Designing an antibody Fv against a bacterial UvrD-like helicase ATP-binding domain-containing protein

Our target is a bacterial UvrD-like helicase ATP-binding domain-containing protein, or possibly one domain of it: MNNKVIIAAAGSGKTTHLIETALLLRNATILITTFTDENEKEIRTRFFERNGCIPSNVVIQTWFSFLLQHGVRPYQGYLYDKNIVGLSLVNSQSALRSQETNVERHYLTGDKKIYSDKIAKFACRCDERSNGAVISRLSKIYTHTRWLN

We start from this antibody Fv, its heavy and light chains each numbered sequentially: VH: DVQLQESGPSLVKPSQTLSLTCSVTGDSTTSGRWSWIRKFPGNRLEYMGFVVNAGPSRYNPSLKSRISITRDTSKNQYYLDLNSVTTEDTATYYCANGFQRYWGQGTLVTVSA VL: DIVLTQSPATLSVTPGNSVSLSCRASQSVSDDLHWYQQKSHESPRLLIKYANERISGIPSRFSGSGSGTDFTLSINSVETEDFGMYFCQQSRDIPGTFGGGTKLEIK

A model of the two together, with the target as the first chain:
Amino acid sequence: MNNKVIIAAAGSGKTTHLIETALLLRNATILITTFTDENEKEIRTRFFERNGCIPSNVVIQTWFSFLLQHGVRPYQGYLYDKNIVGLSLVNSQSALRSQETNVERHYLTGDKKIYSDKIAKFACRCDERSNGAVISRLSKIYTHTRWLN
Amino acid sequence: DVQLQESGPSLVKPSQTLSLTCSVTGDSTTSGRWSWIRKFPGNRLEYMGFVVNAGPSRYNPSLKSRISITRDTSKNQYYLDLNSVTTEDTATYYCANGFQRYWGQGTLVTVSA
Amino acid sequence: DIVLTQSPATLSVTPGNSVSLSCRASQSVSDDLHWYQQKSHESPRLLIKYANERISGIPSRFSGSGSGTDFTLSINSVETEDFGMYFCQQSRDIPGTFGGGTKLEIK
Repeated sequence: MNNKVIIAAAGSGKTTHLIETALLLRNATILITTFTDENEKEIRTRFFERNGCIPSNVVIQTWFSFLLQHGVRPYQGYLYDKNIVGLSLVNSQSALRSQETNVERHYLTGDKKIYSDKIAKFACRCDERSNGAVISRLSKIYTHTRWLN
Repeated sequence: DVQLQESGPSLVKPSQTLSLTCSVTGDSTTSGRWSWIRKFPGNRLEYMGFVVNAGPSRYNPSLKSRISITRDTSKNQYYLDLNSVTTEDTATYYCANGFQRYWGQGTLVTVSA
Repeated sequence: DIVLTQSPATLSVTPGNSVSLSCRASQSVSDDLHWYQQKSHESPRLLIKYANERISGIPSRFSGSGSGTDFTLSINSVETEDFGMYFCQQSRDIPGTFGGGTKLEIK
């Protein structure tokens, strides 16, 4: 279970090639990631249509959910003292006029969800305070990345 | 409510290792920042370091060669080990969480021959 | 390390009067400055976070101000229960250093 592959989809399109690539990698743990819930649902539907099920070695997850799970939740104690309970999807710049050092006001909603436009910055700040542990671990979760457009 | 309780020896000889345990109830040590802080005679506070769920512990540079802070999530405990103590390490030791919102009651550790 | 200098070291006050306690940082900590109270034989208690955000349950006579390098804890109309040690702490850099403390005592 040590072979791990990331197949990233930047948008819609070429879903058939993505699924065929994933089906060829039977001895690997595969993450298929995309930016939108709509693309995730499409990939799931096409998997069912082509294969009859989603194979147990395949995880389909949005990029923001991946960052929350692997980049934020294990490391948030470097920046924030309470549990971050979820993700807040935003279409524009969140938390205008907030100071970056005030984590609650800059990165989080009032109900402690992290803004989607700030989650990568949060993870990078945790990486700085951990002497590179965040990025080091993220690079080791999956050993191969394929970007499909 | 979150409660923290220090336990360990009250007397340690010079050159030995001081080992303390913080037992946590009301919250899980799998999230947040879990710290050790000490107060010297004369009311000076020193932040010693912390452990988080993943990634390395971080330490006060003045203690870096002597200090280790670890955790055991199955017991919901975290630990302080301070090596090669001297009489200057005599202090009240506190465990703390939440950027020091929650504190244990403190335990006095005396380093004496 | 960021050094926090608290002044005065001791402040004598008659209950009912107001006081201000100073904390000065050796370099900017933005608003990452927190205030604690510690009474004899008790653990420290967090009063103010991020320079001016009072913790729930702390009396309104406590207030904090300042940014950057100069910070003030104000206690309006000191009560007898307020006597004890007061510490500032920065959380900008690791380690989170504490100031040397101000002892508030009855005049």

Every structure here is computed, and the effect of each substitution is inferred from those predictions rather than measured.

Our first candidate is heavy F50M, and this form of the binder is predicted to grip the target less tightly. In the starting design, heavy F50 sits in CDR-H2 and rests against the target's Y78. With methionine there, the binder cannot be placed with confidence. A flexible chain may be a poor replacement for one aromatic ring lying against another. The starting design remains our template, the best design so far.

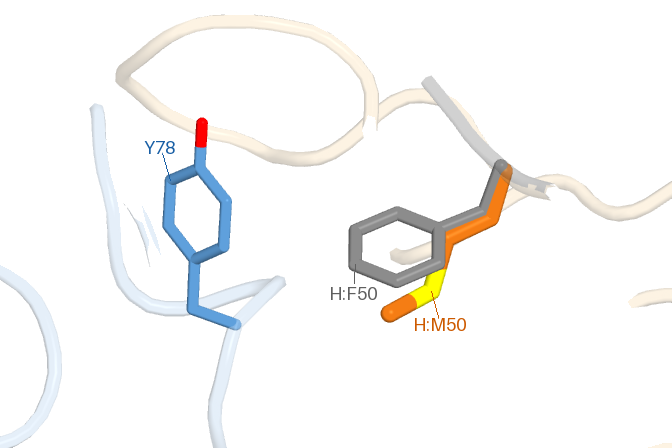
Heavy F50M is overlaid on the template's pose beside target Y78, with the old side chain gray, the new one orange and the target blue. Here and below, any dashes link polar atoms that lie close in one sampled model; the text follows the consensus of the predictions, so the two can differ.

Next come heavy R58W and light E53I, which together weaken the predicted association relative to the template. Heavy R58, in CDR-H2, hydrogen bonds to the backbone of target R129. Light E53, in CDR-L2, hydrogen bonds to target N102, though it lies near the like charge of target E104. The candidate has no reliable pose. Trading polar partners for hydrophobic ones may be the cost, but we cannot say which substitution matters.

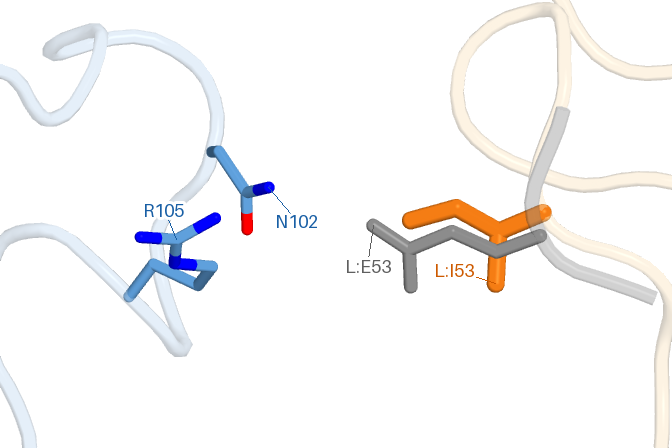
Light E53I is shown with target N102 and R105.

If we make heavy R33L, N53H, G98D and F99Y together, the template is expected to remain the better binder. Heavy R33, in CDR-H1, hydrogen bonds to the backbone of target G77 and Y78, and heavy F99, in CDR-H3, lies against target L79, Y80 and D81. Heavy N53 and G98 only graze the target. Leucine cannot make arginine's side-chain hydrogen bonds, so it is a suspect, but the new contacts are too uncertain to read.

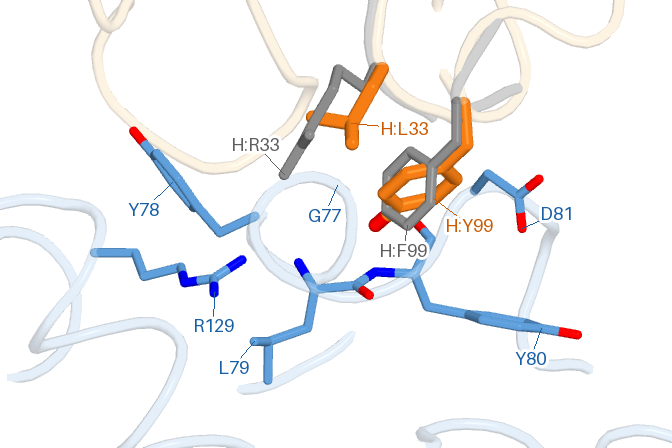
Heavy R33L and F99Y are overlaid on the template's pose, with target G77 through D81 and R129.

The heavy A54Y form is modelled as holding the target less tightly. This CDR-H2 alanine nestles against target P74 and Y75, close enough for its backbone to hydrogen bond with that of P74. With tyrosine, no dependable arrangement emerges. Where backbones approach so closely, there is probably little room for a large ring.

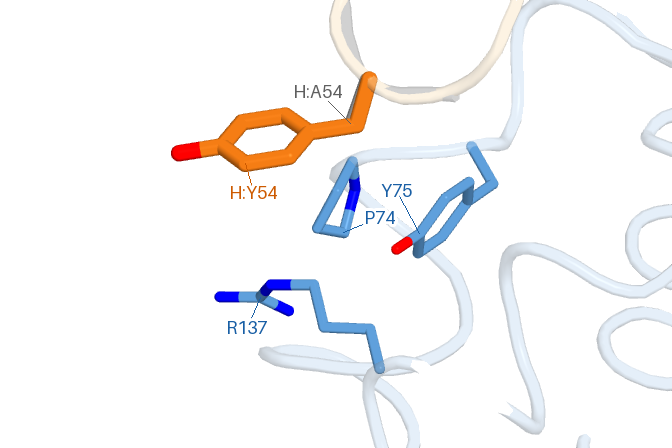
Heavy A54Y is shown with target P74, Y75 and R137.

Relative to the template, heavy G55Y with heavy R58T weakens the computed association. Heavy G55, in CDR-H2, brushes target Y75, Y78 and A133, while heavy R58 reaches the backbone of target R129. Tyrosine might crowd the loop, and threonine is probably too short for that reach. Without a trustworthy pose, either explanation is open.

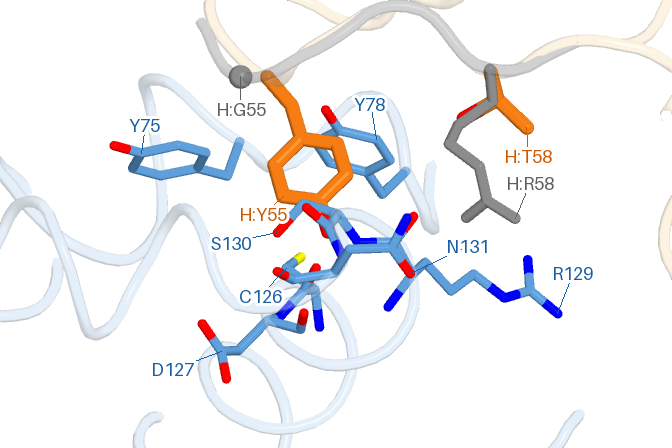
Heavy G55Y and R58T are overlaid on the template's pose, among target residues including Y75, Y78 and R129.

If heavy G32P goes ahead, the template is predicted to be outperformed by a wide margin. Glycine at this CDR-H1 position hardly reaches target G77 and D81, whereas proline settles against target Q76, D81, K82 and N83. Elsewhere, heavy R58 now leans on target Y78, heavy R33 loses its bond to that residue's backbone, and heavy R101 approaches the like charge of target K82. The likely gain is a side chain filling space that glycine left empty. This candidate becomes the template.

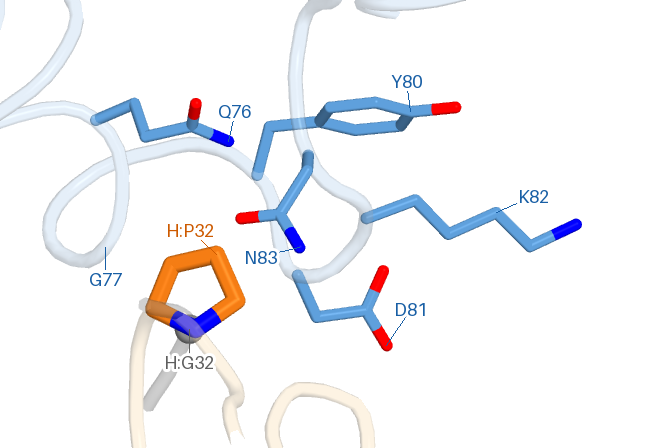
Heavy G32P is shown with target residues including Q76, D81, K82 and N83.

The form carrying heavy R33Y and R101H is predicted to grip the target far less tightly. In the template, heavy R33 lies against target G77 and bonds to its backbone, while heavy R101, in CDR-H3, sits near target K82. Removing these arginines might ease repulsion from target R129 and K82, yet the binder finds no convincing placement. Losing the backbone bond is a plausible cause, though the pair does not isolate it.

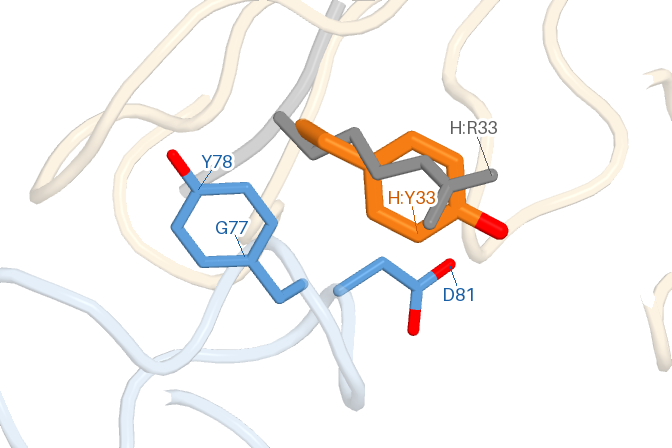
Heavy R33Y is overlaid on the template's pose, with target G77, Y78 and D81.

Now take heavy P32G, N53D and F99G with light R92Y. Relative to the template, they greatly weaken the predicted association. Heavy D53 gains packing against target P74. Heavy G99 keeps a backbone bond to target D81 but loses the ring's packing, and light Y92, in CDR-L3, preserves the arginine's contacts with target T101 and R129. Back at glycine, heavy position 32 gives up its snug fit, although heavy S31 picks up a bond to target N83. That reversal is the likeliest cause, given what proline did alone.

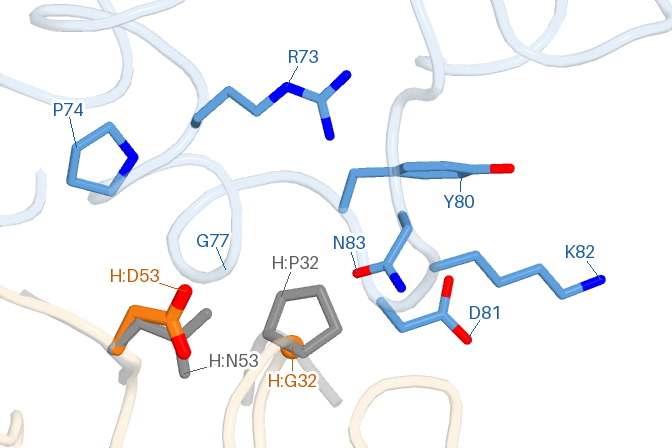
Heavy P32G and N53D are shown with target residues including P74, D81, K82 and N83.

With heavy R33M and light D32G, we expect the template to stay the better binder. Methionine only skims target G77, where arginine had a hydrogen bond. Light D32, in CDR-L1, bonded to and rested on target T101, and glycine there makes no lasting contact. The binder also adopts a different pose, which suggests that one or both of the old side chains help to position it.

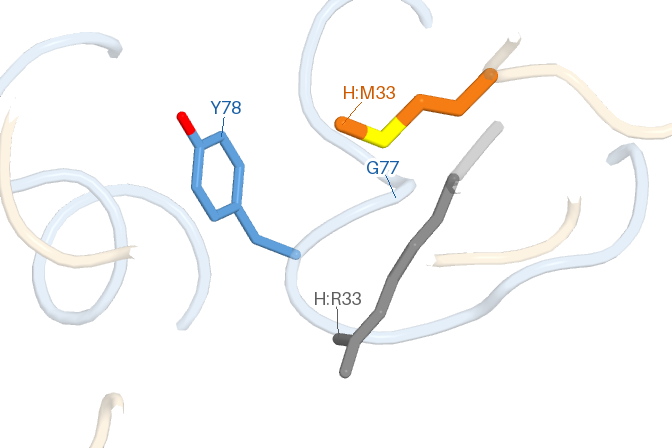
Heavy R33M is shown with target G77 and Y78.

The light S30D form is computed to grip the target about as tightly as the template. At this CDR-L1 position, serine and aspartate alike make only glancing contact with target Q99 and T101, and nearby light D32 loses its packing against T101. The added charge seems to find little to do here, so we keep the template.

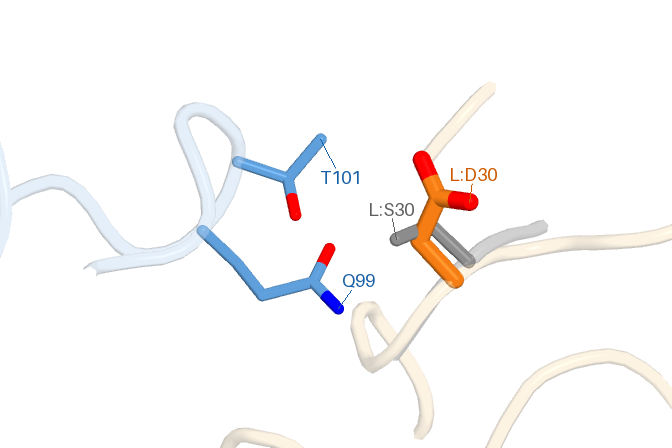
Light S30D is shown with target Q99 and T101.

Heavy G98D with light R92F leaves the predicted association essentially unaltered. Heavy D98, in CDR-H3, gains a backbone hydrogen bond to target D81, with no evident net benefit. Light F92 does what arginine did, lying against target T101 and making a backbone bond with target R129. Such a bond need not depend on the side chain, which may explain the tolerance. Neither substitution is carried forward.

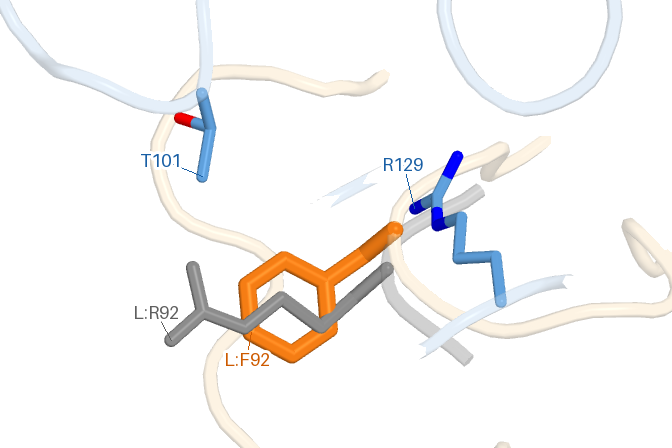
Light R92F is shown with target T101 and R129.

If heavy N53D and G98S go ahead, the template is expected to be roughly matched as a binder. Heavy D53, in CDR-H2, presses against target P74, which asparagine only brushed. Heavy S98 makes a backbone bond to target D81, and heavy R33 regains its bond to the backbone of target Y78. These added contacts do not explain the level result, and the template stays.

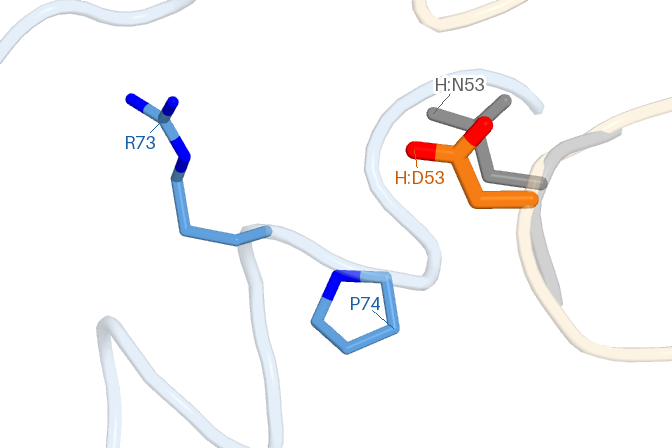
Heavy N53D is shown with target R73 and P74.

The heavy P32H form is predicted to hold the target about as tightly. Histidine keeps proline's packing against target Q76 and D81, and although it no longer rests on target K82 and N83, it adds a backbone bond to D81 and a hydrogen bond to N83. Since such different residues fare alike, occupying this patch probably matters more than proline's rigidity. We keep proline.

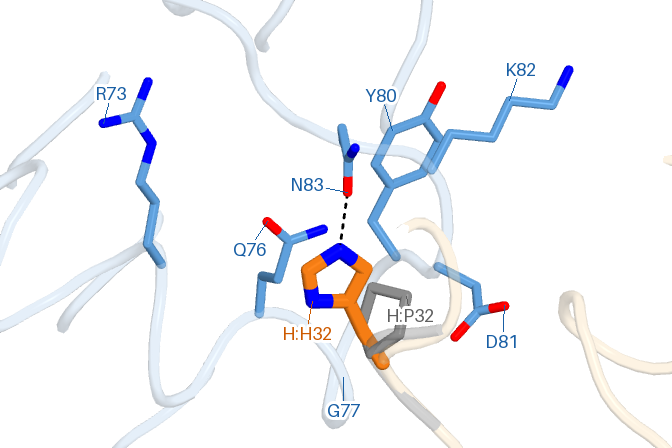
Heavy P32H is shown with target residues including Q76, D81, K82 and N83.

Relative to the template, heavy G55Y alone greatly weakens the modelled association. Glycine's light contact with target Y75, Y78 and A133 gives way to a complex with no reliable pose. This time we can assign the loss to the tyrosine. The position probably needs either glycine's small size or the backbone angles that glycine allows.

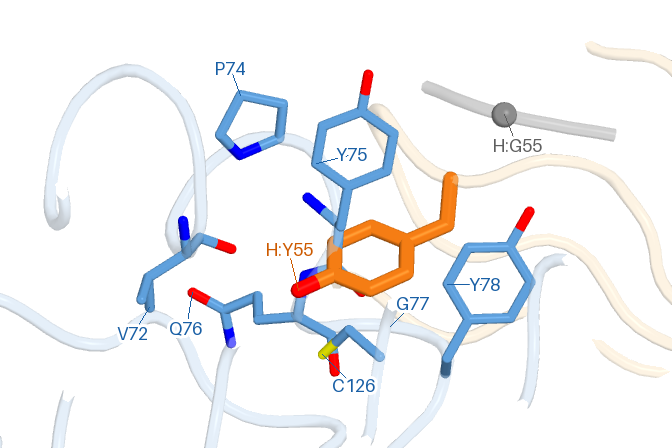
Heavy G55Y is overlaid on the template's pose, among target residues including P74, Y75 and Y78.

If we combine heavy R58A and F99G with light D32V and R92V, the template is predicted to be outperformed. Heavy A58 lets go of target Y78 and R129, and heavy G99 only grazes target D81. Light V32 loses the hydrogen bond to target T101 but still rests against it, as suits a small hydrophobic group beside threonine. Light V92 keeps the backbone bond with target R129.

Around them, heavy R33 now lies against target D81, light D31 bonds to target N102 while light E53 releases it, and light Y50 meets target E104. Smaller side chains may let their neighbours settle closer, but no single substitution can take the credit. All four enter the template.

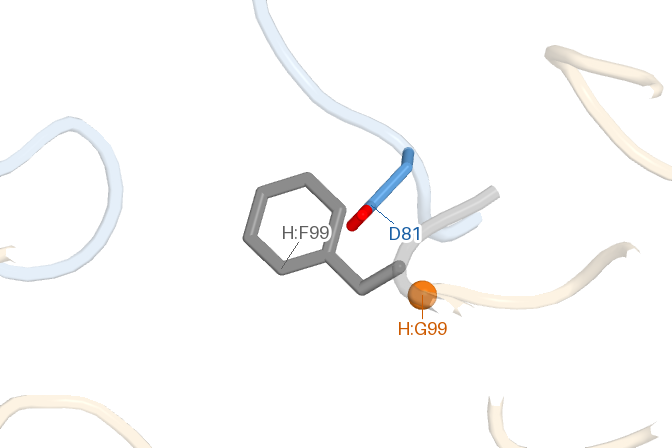
Heavy F99G is shown beside target D81, with the earlier binder overlaid on the new pose.

The form with heavy G98T and light S30D is predicted to grip the target more tightly. Heavy G98 hardly reached target D81 and K82, while threonine, with its hydroxyl group, can donate a hydrogen bond and now engages D81. Light S30 already bonds to target Q99 and T101 in this template, and aspartate keeps those bonds while adding packing against Q99. Light S30D made no clear difference earlier, but its surroundings have changed, so we cannot credit threonine alone. We keep both.

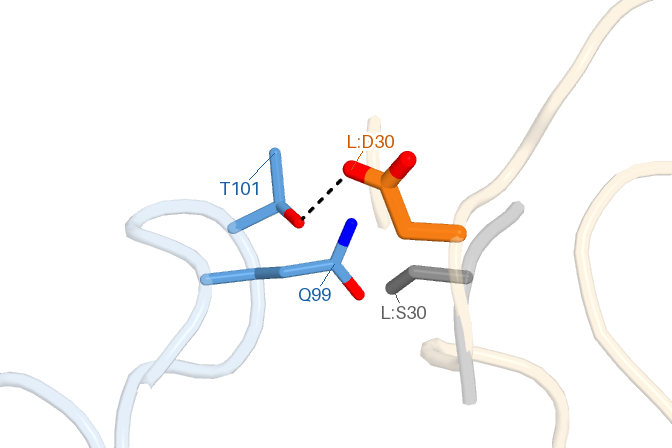
Light S30D is shown beside target Q99 and T101.

That gives us the best design overall, carrying heavy G32P, R58A, G98T and F99G with light S30D, D32V and R92V. It is predicted to bind far better than the start, though its modelled interface is only moderately confident.

Here is its sequence: VH: DVQLQESGPSLVKPSQTLSLTCSVTGDSTTSPRWSWIRKFPGNRLEYMGFVVNAGPSAYNPSLKSRISITRDTSKNQYYLDLNSVTTEDTATYYCANTGQRYWGQGTLVTVSA VL: DIVLTQSPATLSVTPGNSVSLSCRASQSVDDVLHWYQQKSHESPRLLIKYANERISGIPSRFSGSGSGTDFTLSINSVETEDFGMYFCQQSVDIPGTFGGGTKLEIK

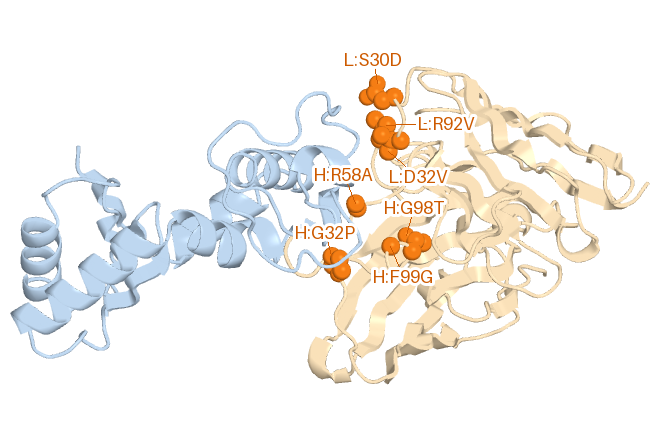
The whole final complex shows the target in pale blue and the binder in pale orange, with side chains that differ from the start as orange spheres.

So what does this target want? Most clearly, the predictions favor a side chain at heavy position 32 that fills the patch around target Q76, D81 and N83, and either proline or histidine serves. They favor keeping arginine at heavy 33 against the backbone of target G77, although it was never changed alone, and an aromatic ring at heavy 50 against target Y78.

With support only from combined substitutions, they favor threonine at heavy 98 bonding to target D81, aspartate at light 30 beside target Q99 and T101, compact valines at light 32 and 92, and small residues at heavy 58 and 99. They argue against returning heavy 32 to glycine, and against bulky rings at heavy 54 and 55, where alanine and glycine appear to let the loop lie close to target P74 and Y75.